User: My target is adenosylcobinamide kinase/adenosylcobinamide-phosphate guanylyltransferase from Eubacterium ruminantium.

Target sequence: MELYIGGHAAGKWQLVSKKYEDQISEGKCRVINKFHIEVREKLCKLCEEKGGTAELNKVMSVDEIVDIIWNDIFGKCDISGEDGLLIISDDVGCGLVPMDPFDRLWRDVNGKILIRIASKAKNVYRIICGIEQKIK

Starting 84-residue minibinder: SRKREIMREFLRAARREIKNFSEEDARELERRIEKLEKALDEGAPEEKIRKMFLRFAILIFNYMPDDDEVEDELYRLFREFQRQ

How does this design sit on it?

Advisor: All structures and binding effects here are computed, and would take experiments to confirm. The binder's third helix lies against target Trp13 and the stretch from Glu21 to Ser25. The following loop reaches target His8 and Lys34, and the fourth helix runs along target Arg30 to Lys34 and the acidic Glu38 and Glu41.

User: Binder Arg55, in helix 3, forms salt bridges with target Glu21 and Asp22. Binder Asn62 grazes the target, and Glu24 has no steady contact. Explain what Glu24→Asp, Arg55→Lys and Asn62→Ala do to binding.

Advisor: They impair predicted binding. Lys55 still touches target Ser25 but loses both salt bridges, though that loss cannot be separated from the other mutations.

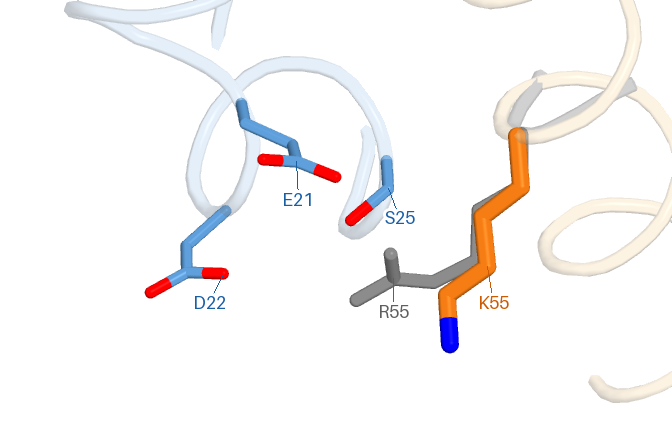
Arg55→Lys near target Glu21, Asp22 and Ser25, with the old side chain gray, the new orange and target residues blue. Here and below, any dashes link polar atoms that lie close in one sampled model; the text follows the consensus of the predictions, so the two can differ.

User: Binder Ile58, in helix 3, rests against target Trp13, Glu21 and Ile24. Does a variant with Arg55→Ser and Ile58→Arg bind more tightly than the starting design?

Advisor: No; predicted binding is far weaker, and no reliable pose emerges. A charge in a largely hydrophobic patch is a plausible cause.

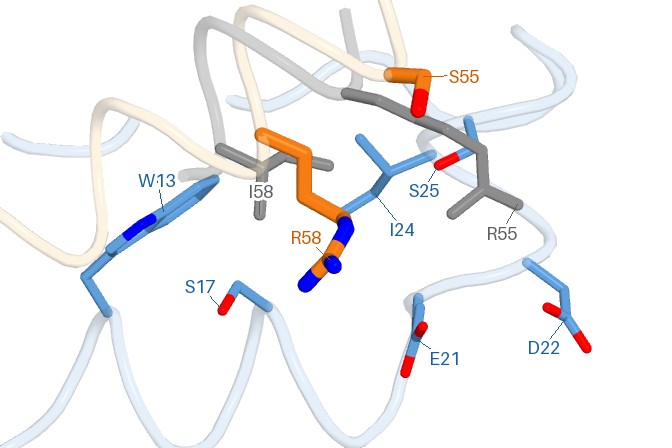
Ile58→Arg and Arg55→Ser near target Trp13, Glu21 and Ile24.

User: Binder Phe61, in helix 3, touches target Trp13, and loop residue Asp68 hydrogen-bonds to target His8. Do Phe61→Leu, Asn62→Tyr and Asp68→Leu improve or worsen binding?

Advisor: They worsen it in the prediction, leaving the binder's placement uncertain. Losing an aromatic contact or the hydrogen bond could be responsible.

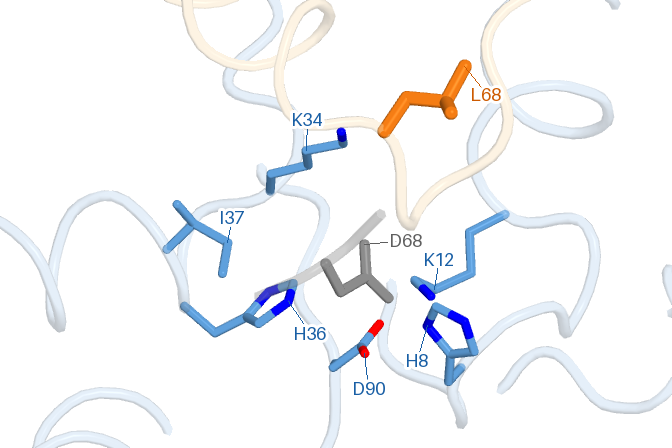
Asp68→Leu, laid onto the earlier pose, near target His8, His36 and Asp90.

User: In helix 4, Arg79 pairs with target Glu38 and Glu41, and Gln82 hydrogen-bonds to the backbone of target Val31. With Arg55→Asn, Arg79→Asn and Gln82→Lys, does the binder become less sticky?

Advisor: Yes, it is predicted to be far less sticky, with no dependable pose. Disturbing polar contacts on both helices at once may be too much.

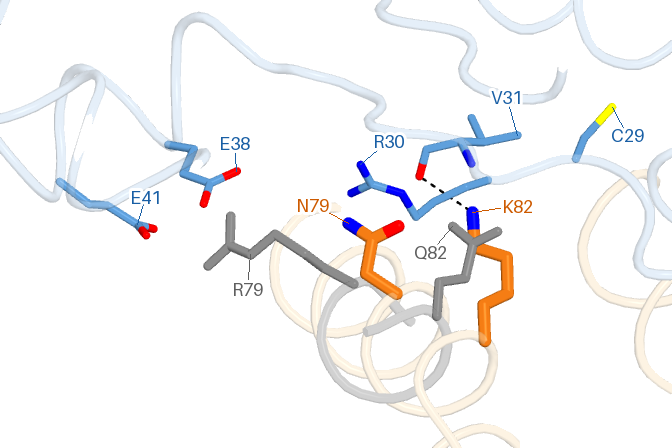
Gln82→Lys and Arg79→Asn near target Arg30, Val31, Glu38 and Glu41.

User: Binder Glu71, in helix 4, sits near the like-charged target Glu41. Is binding preserved, improved or reduced following Phe61→Tyr and Glu71→Ala?

Advisor: Predicted binding is reduced, and the pose is uncertain. Any relief of repulsion may be outweighed by adding a hydroxyl beside target Trp13.

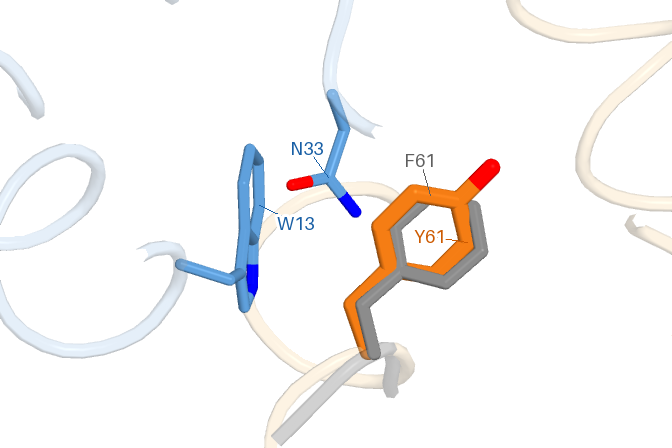
Phe61→Tyr near target Trp13 and Asn33.

User: In helix 4, Glu69 and Asp72 only brush the target, while Arg76 pairs with target Glu41. Does a variant with Glu69→Leu, Asp72→Glu and Arg76→Ile hold on more tightly?

Advisor: Seemingly not; its modelled grip stays similar. Leu69 skims target Ile37 and Arg40, and the other two make no steady contact, suggesting that the salt bridge is dispensable.

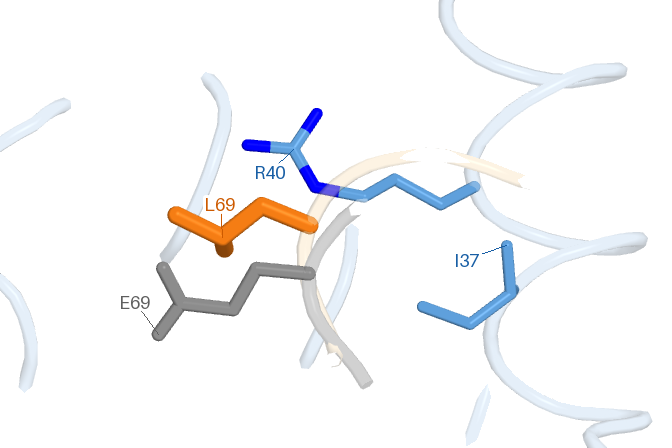
Glu69→Leu near target Ile37 and Arg40.

User: Binder Lys51, in helix 3, touches target Ser25, and the backbone of loop residue Asp66 hydrogen-bonds to target His8. What do Lys51→Arg and Asp66→Glu do?

Advisor: They leave predicted binding about unchanged. Arg51 keeps the same contact, and Glu66 bonds to the backbone of target Ala9. Both conserve charge, which may explain the tolerance.

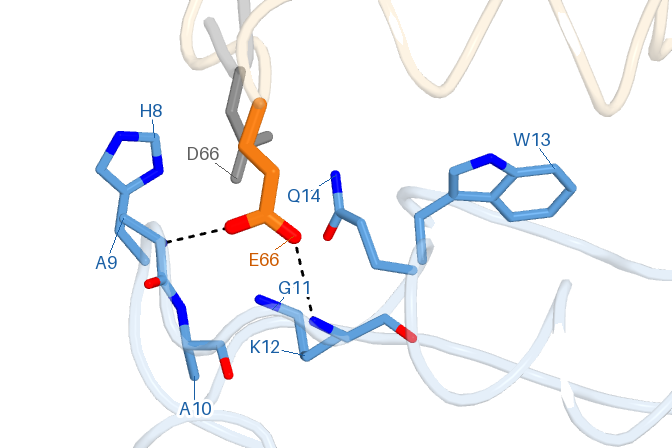
Asp66→Glu near target His8 and Ala9.

User: Binder Ile58 and Gln82 contact target Ile24 and Val31, respectively, while Glu69 is peripheral. Do Ile58→Phe, Glu69→Ile and Gln82→Trp give tighter binding?

Advisor: No; computed binding is far weaker, without a trustworthy pose. The large rings may not fit where the smaller side chains did.

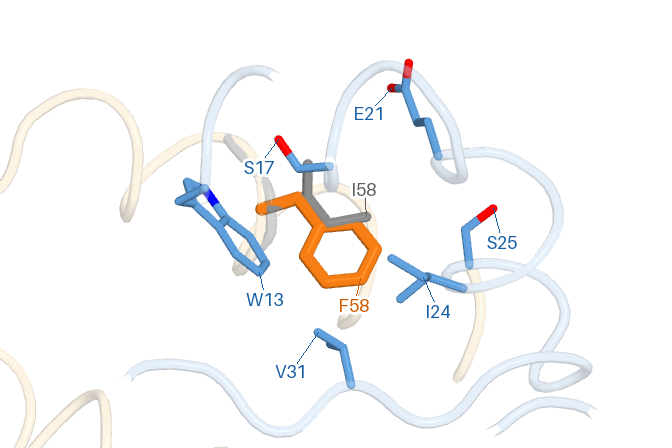
Ile58→Phe, laid onto the earlier pose, near target Trp13, Glu21 and Ile24.

User: Binder Leu54, in helix 3, touches target Ser25, and the backbone of loop residue Asp67 bonds to target Lys34. Do Leu54→Ile, Asp66→Arg and Asp67→Asn improve or worsen binding?

Advisor: They worsen predicted binding. Ile54 adds target Ile24 and Arg66 bonds to target His8, but Asn67 loses its contact. A less acidic loop may suit target Lys34 poorly.

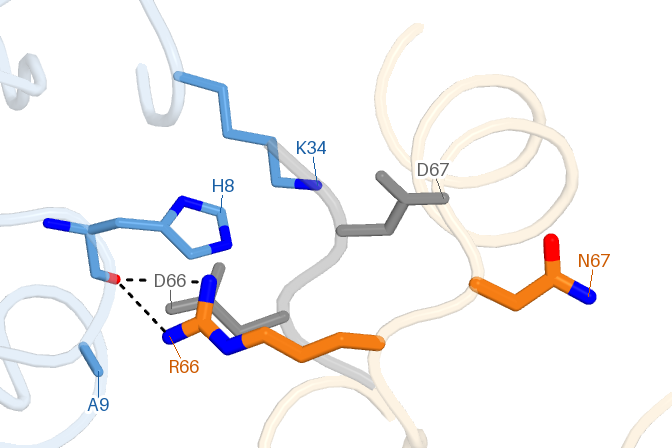
Asp66→Arg and Asp67→Asn near target His8, Ala9 and Lys34.

User: With Asp66→Met and Asp67→Phe at those same loop positions, does the binder become less sticky?

Advisor: No, it is predicted to be about equally sticky, so the starting design remains the current lead. Phe67 keeps the backbone bond and lies against target Trp13 and Lys34, perhaps offsetting the contact Met66 loses.

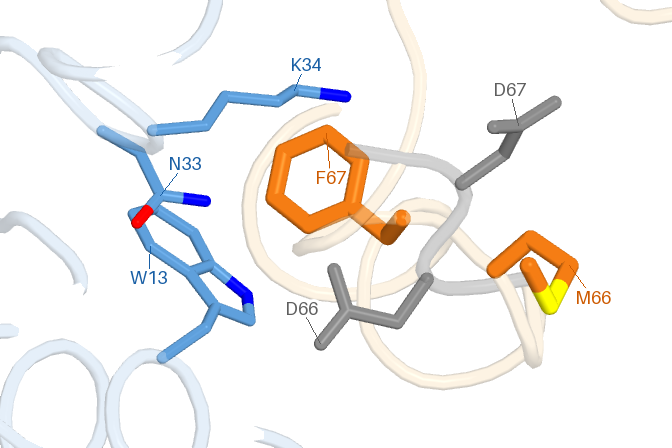
Asp67→Phe and Asp66→Met near target Trp13 and Lys34, with the old binder laid onto the new pose.

User: Binder Phe78, in helix 4, rests on target Val31, next to Arg79 and its salt bridges. How does binding fare following Glu71→Gln, Phe78→His and Arg79→Lys?

Advisor: It is reduced in the prediction. His78 gives up target Val31, and Lys79 keeps target Glu38 but loses Glu41. Thinner packing along this helix may contribute.

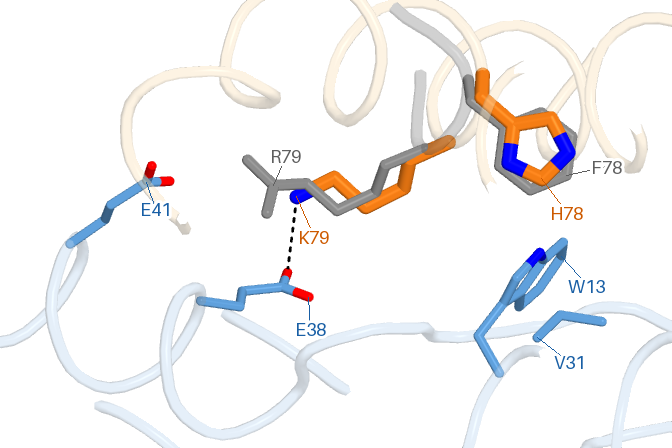
Arg79→Lys and Phe78→His near target Trp13, Val31, Glu38 and Glu41.

User: Binder Tyr75, in helix 4, touches target Asn33 and Lys34, hydrogen-bonding to the former's backbone. Does a variant with Arg55→Lys and Tyr75→Trp hold on more tightly?

Advisor: Seemingly yes; predicted binding improves, and this becomes the current lead. Trp75 loses the hydrogen bond but spans target Trp13, Val31, Asn33 and Lys34, while binder Glu71 gains a salt bridge to target Lys34. Lys55 again lacks its salt bridges, so the broader ring is the likelier contributor, though it is not tested alone.

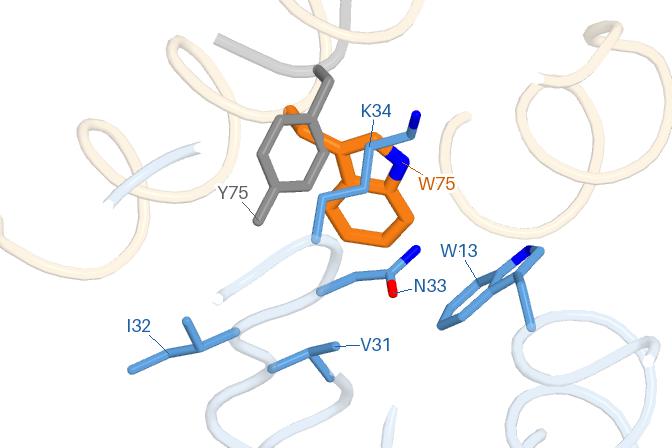
Tyr75→Trp near target Trp13, Val31, Asn33 and Lys34.

User: Binder Arg50, in helix 3, grazes target Glu26. Explain what Arg50→Gln does together with Trp75→Gln.

Advisor: The pair impairs predicted binding. Gln75 retains target Asn33 and Lys34 but misses Trp13 and Val31, which supports a role for the ring's hydrophobic reach.

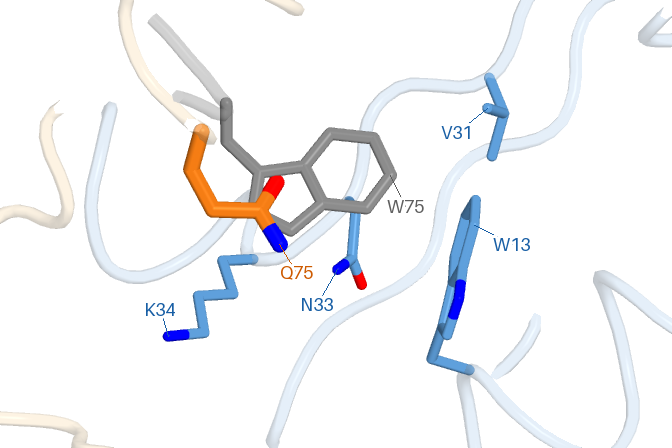
Trp75→Gln near target Trp13, Val31, Asn33 and Lys34.

User: In the current lead, Lys51 pairs with target Glu26, Glu71 pairs with target Lys34, and Phe61 touches target Trp13. Do Lys51→Leu, Phe61→Val and Glu71→Asp tighten binding?

Advisor: No; predicted binding is far weaker, with no reliable placement. Removing a charge and a ring while shortening the acid probably disrupts several contacts together.

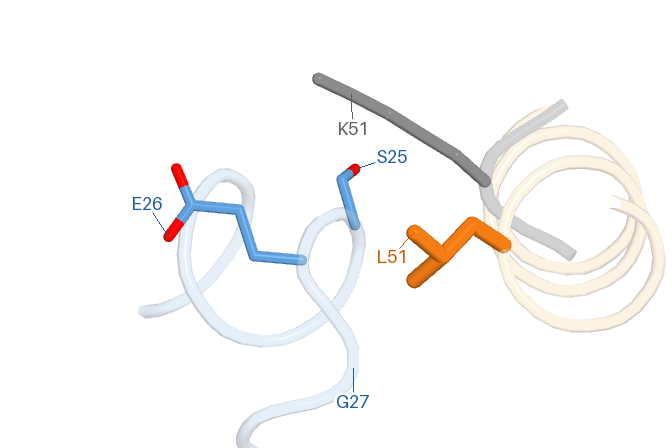
Lys51→Leu near target Ser25, Glu26 and Gly27.

User: Binder Phe78 now only skims target Val31. Can you tell me whether Lys51→Leu, Phe61→Tyr and Phe78→Tyr improve or worsen binding?

Advisor: They greatly worsen predicted binding. Tyr61 still touches target Trp13 and Tyr78 stays marginal, but Leu51 cannot form the salt bridge, and binder Leu54 and Ile58 lose target Ser25. Helix 3 may be less well seated.

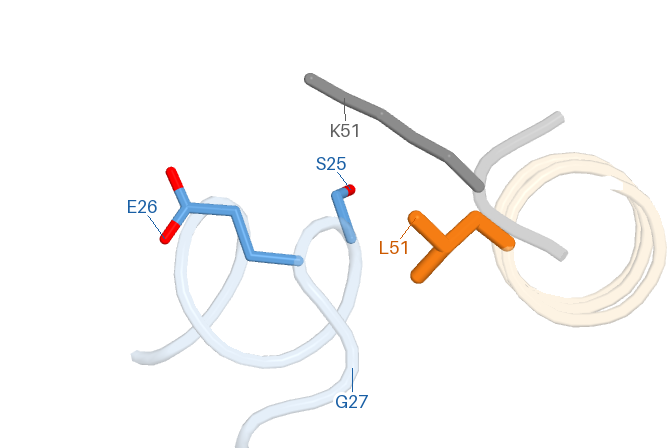
Lys51→Leu beside target Ser25, Glu26 and Gly27.

User: Binder Leu54 touches target Ser25, while Asp25 and Ile60 of the binder make no steady contact. With Asp25→Gln, Leu54→Arg and Ile60→Leu, does it become less sticky?

Advisor: No, it is predicted to be stickier, and becomes the current lead. Arg54 lies along target Ile24, Ser25 and Gly27 and hydrogen-bonds to that serine's backbone. Arginine suits the exposed carbonyls at a helix end, a plausible explanation, although the other two mutations could act indirectly.

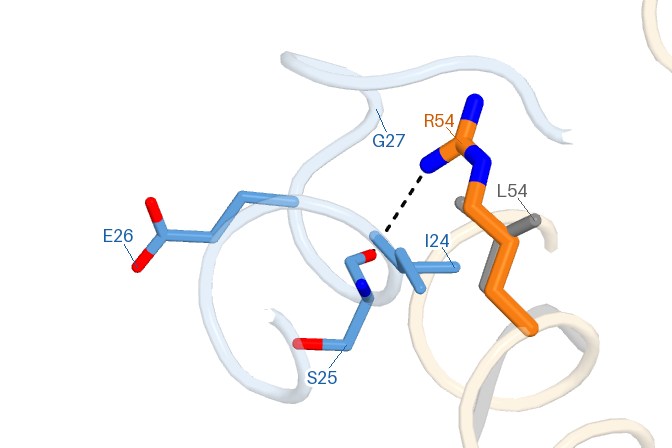
Leu54→Arg near target Ile24, Ser25 and Gly27.

User: Binder Asp67 now bonds to target His8, and Arg79 to target Glu38 and the Asn33 backbone. Is binding preserved, improved or reduced following Phe61→Tyr, Asp67→Asn and Arg79→Trp?

Advisor: Computed binding is reduced. Tyr61 keeps its contact, Asn67 disengages, and Trp79 lies against target Ile32, Glu38 and Ile73 without the polar bonds. The added bulk apparently fails to compensate.

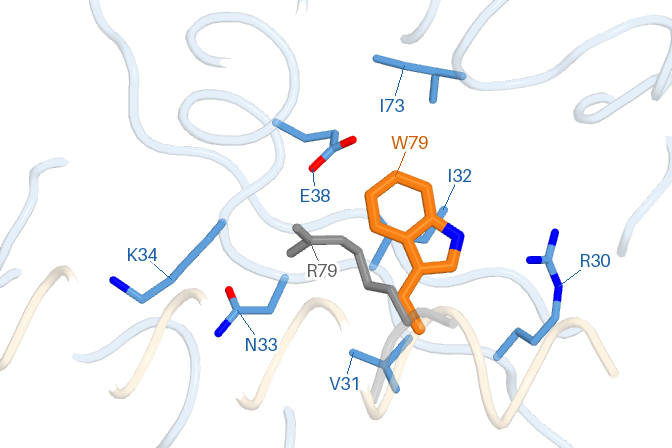
Arg79→Trp near target Ile32, Asn33, Glu38 and Ile73.

User: In helix 4, Asp72 now pairs with target Lys34, and Arg79 and Arg83 with target Glu38. Does a variant with Asp72→Leu, Arg79→Gln and Arg83→Asn hold on more tightly?

Advisor: Seemingly yes; its modelled grip strengthens, making it the current lead. Leu72 rests on target Lys34 and Ile37, Gln79 keeps the backbone bond to target Asn33, and Asn83 grazes target Arg30. Binder Asp66 and Asp67 now pair with target Lys34. New packing and pairing may outweigh the lost salt bridges, but no single mutation can be credited.

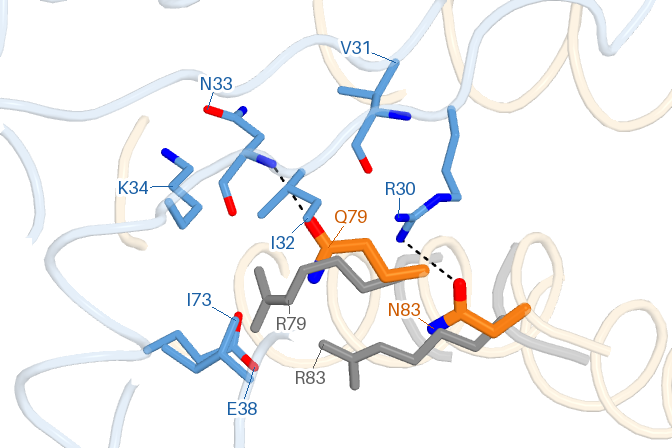
Arg79→Gln and Arg83→Asn near target Arg30, Asn33 and Glu38.

User: Which design is best overall?

Advisor: That last one, predicted to bind far better than the start. It carries Asp25→Gln, Leu54→Arg, Arg55→Lys, Ile60→Leu, Asp72→Leu, Tyr75→Trp, Arg79→Gln and Arg83→Asn.

Final sequence: SRKREIMREFLRAARREIKNFSEEQARELERRIEKLEKALDEGAPEEKIRKMFRKFAILLFNYMPDDDEVELELWRLFQEFQNQ

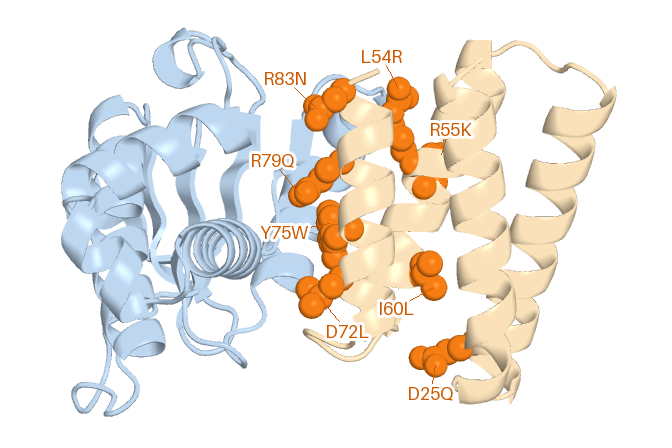
The final complex, with the target pale blue, the binder pale orange and side chains that differ from the start as orange spheres.

User: What does this target want from a binder?

Advisor: The predictions favor hydrophobic cover for target Trp13, Ile24 and Val31, supplied by binder Ile58, Phe61 and Trp75, with Leu72 against target Ile37. Around that core, they favor hydrogen bonds to the target's backbone from binder Arg54, Gln79 and Gln82. Charge seems most useful where binder position 51 meets target Glu26 with a positive side chain, and where acidic binder residues 66, 67 and 71 surround target Lys34. Salt bridges to target Glu21, Asp22, Glu38 and Glu41 look more expendable.

Because the mutations come in groups, the cautions are inferences too. The predictions disfavor arginine or phenylalanine at binder position 58, leucine at 51, asparagine at 67, glutamine at 75, and lysine or tryptophan at 82. Every variant that replaces binder Phe61, even with tyrosine, is predicted to fare worse.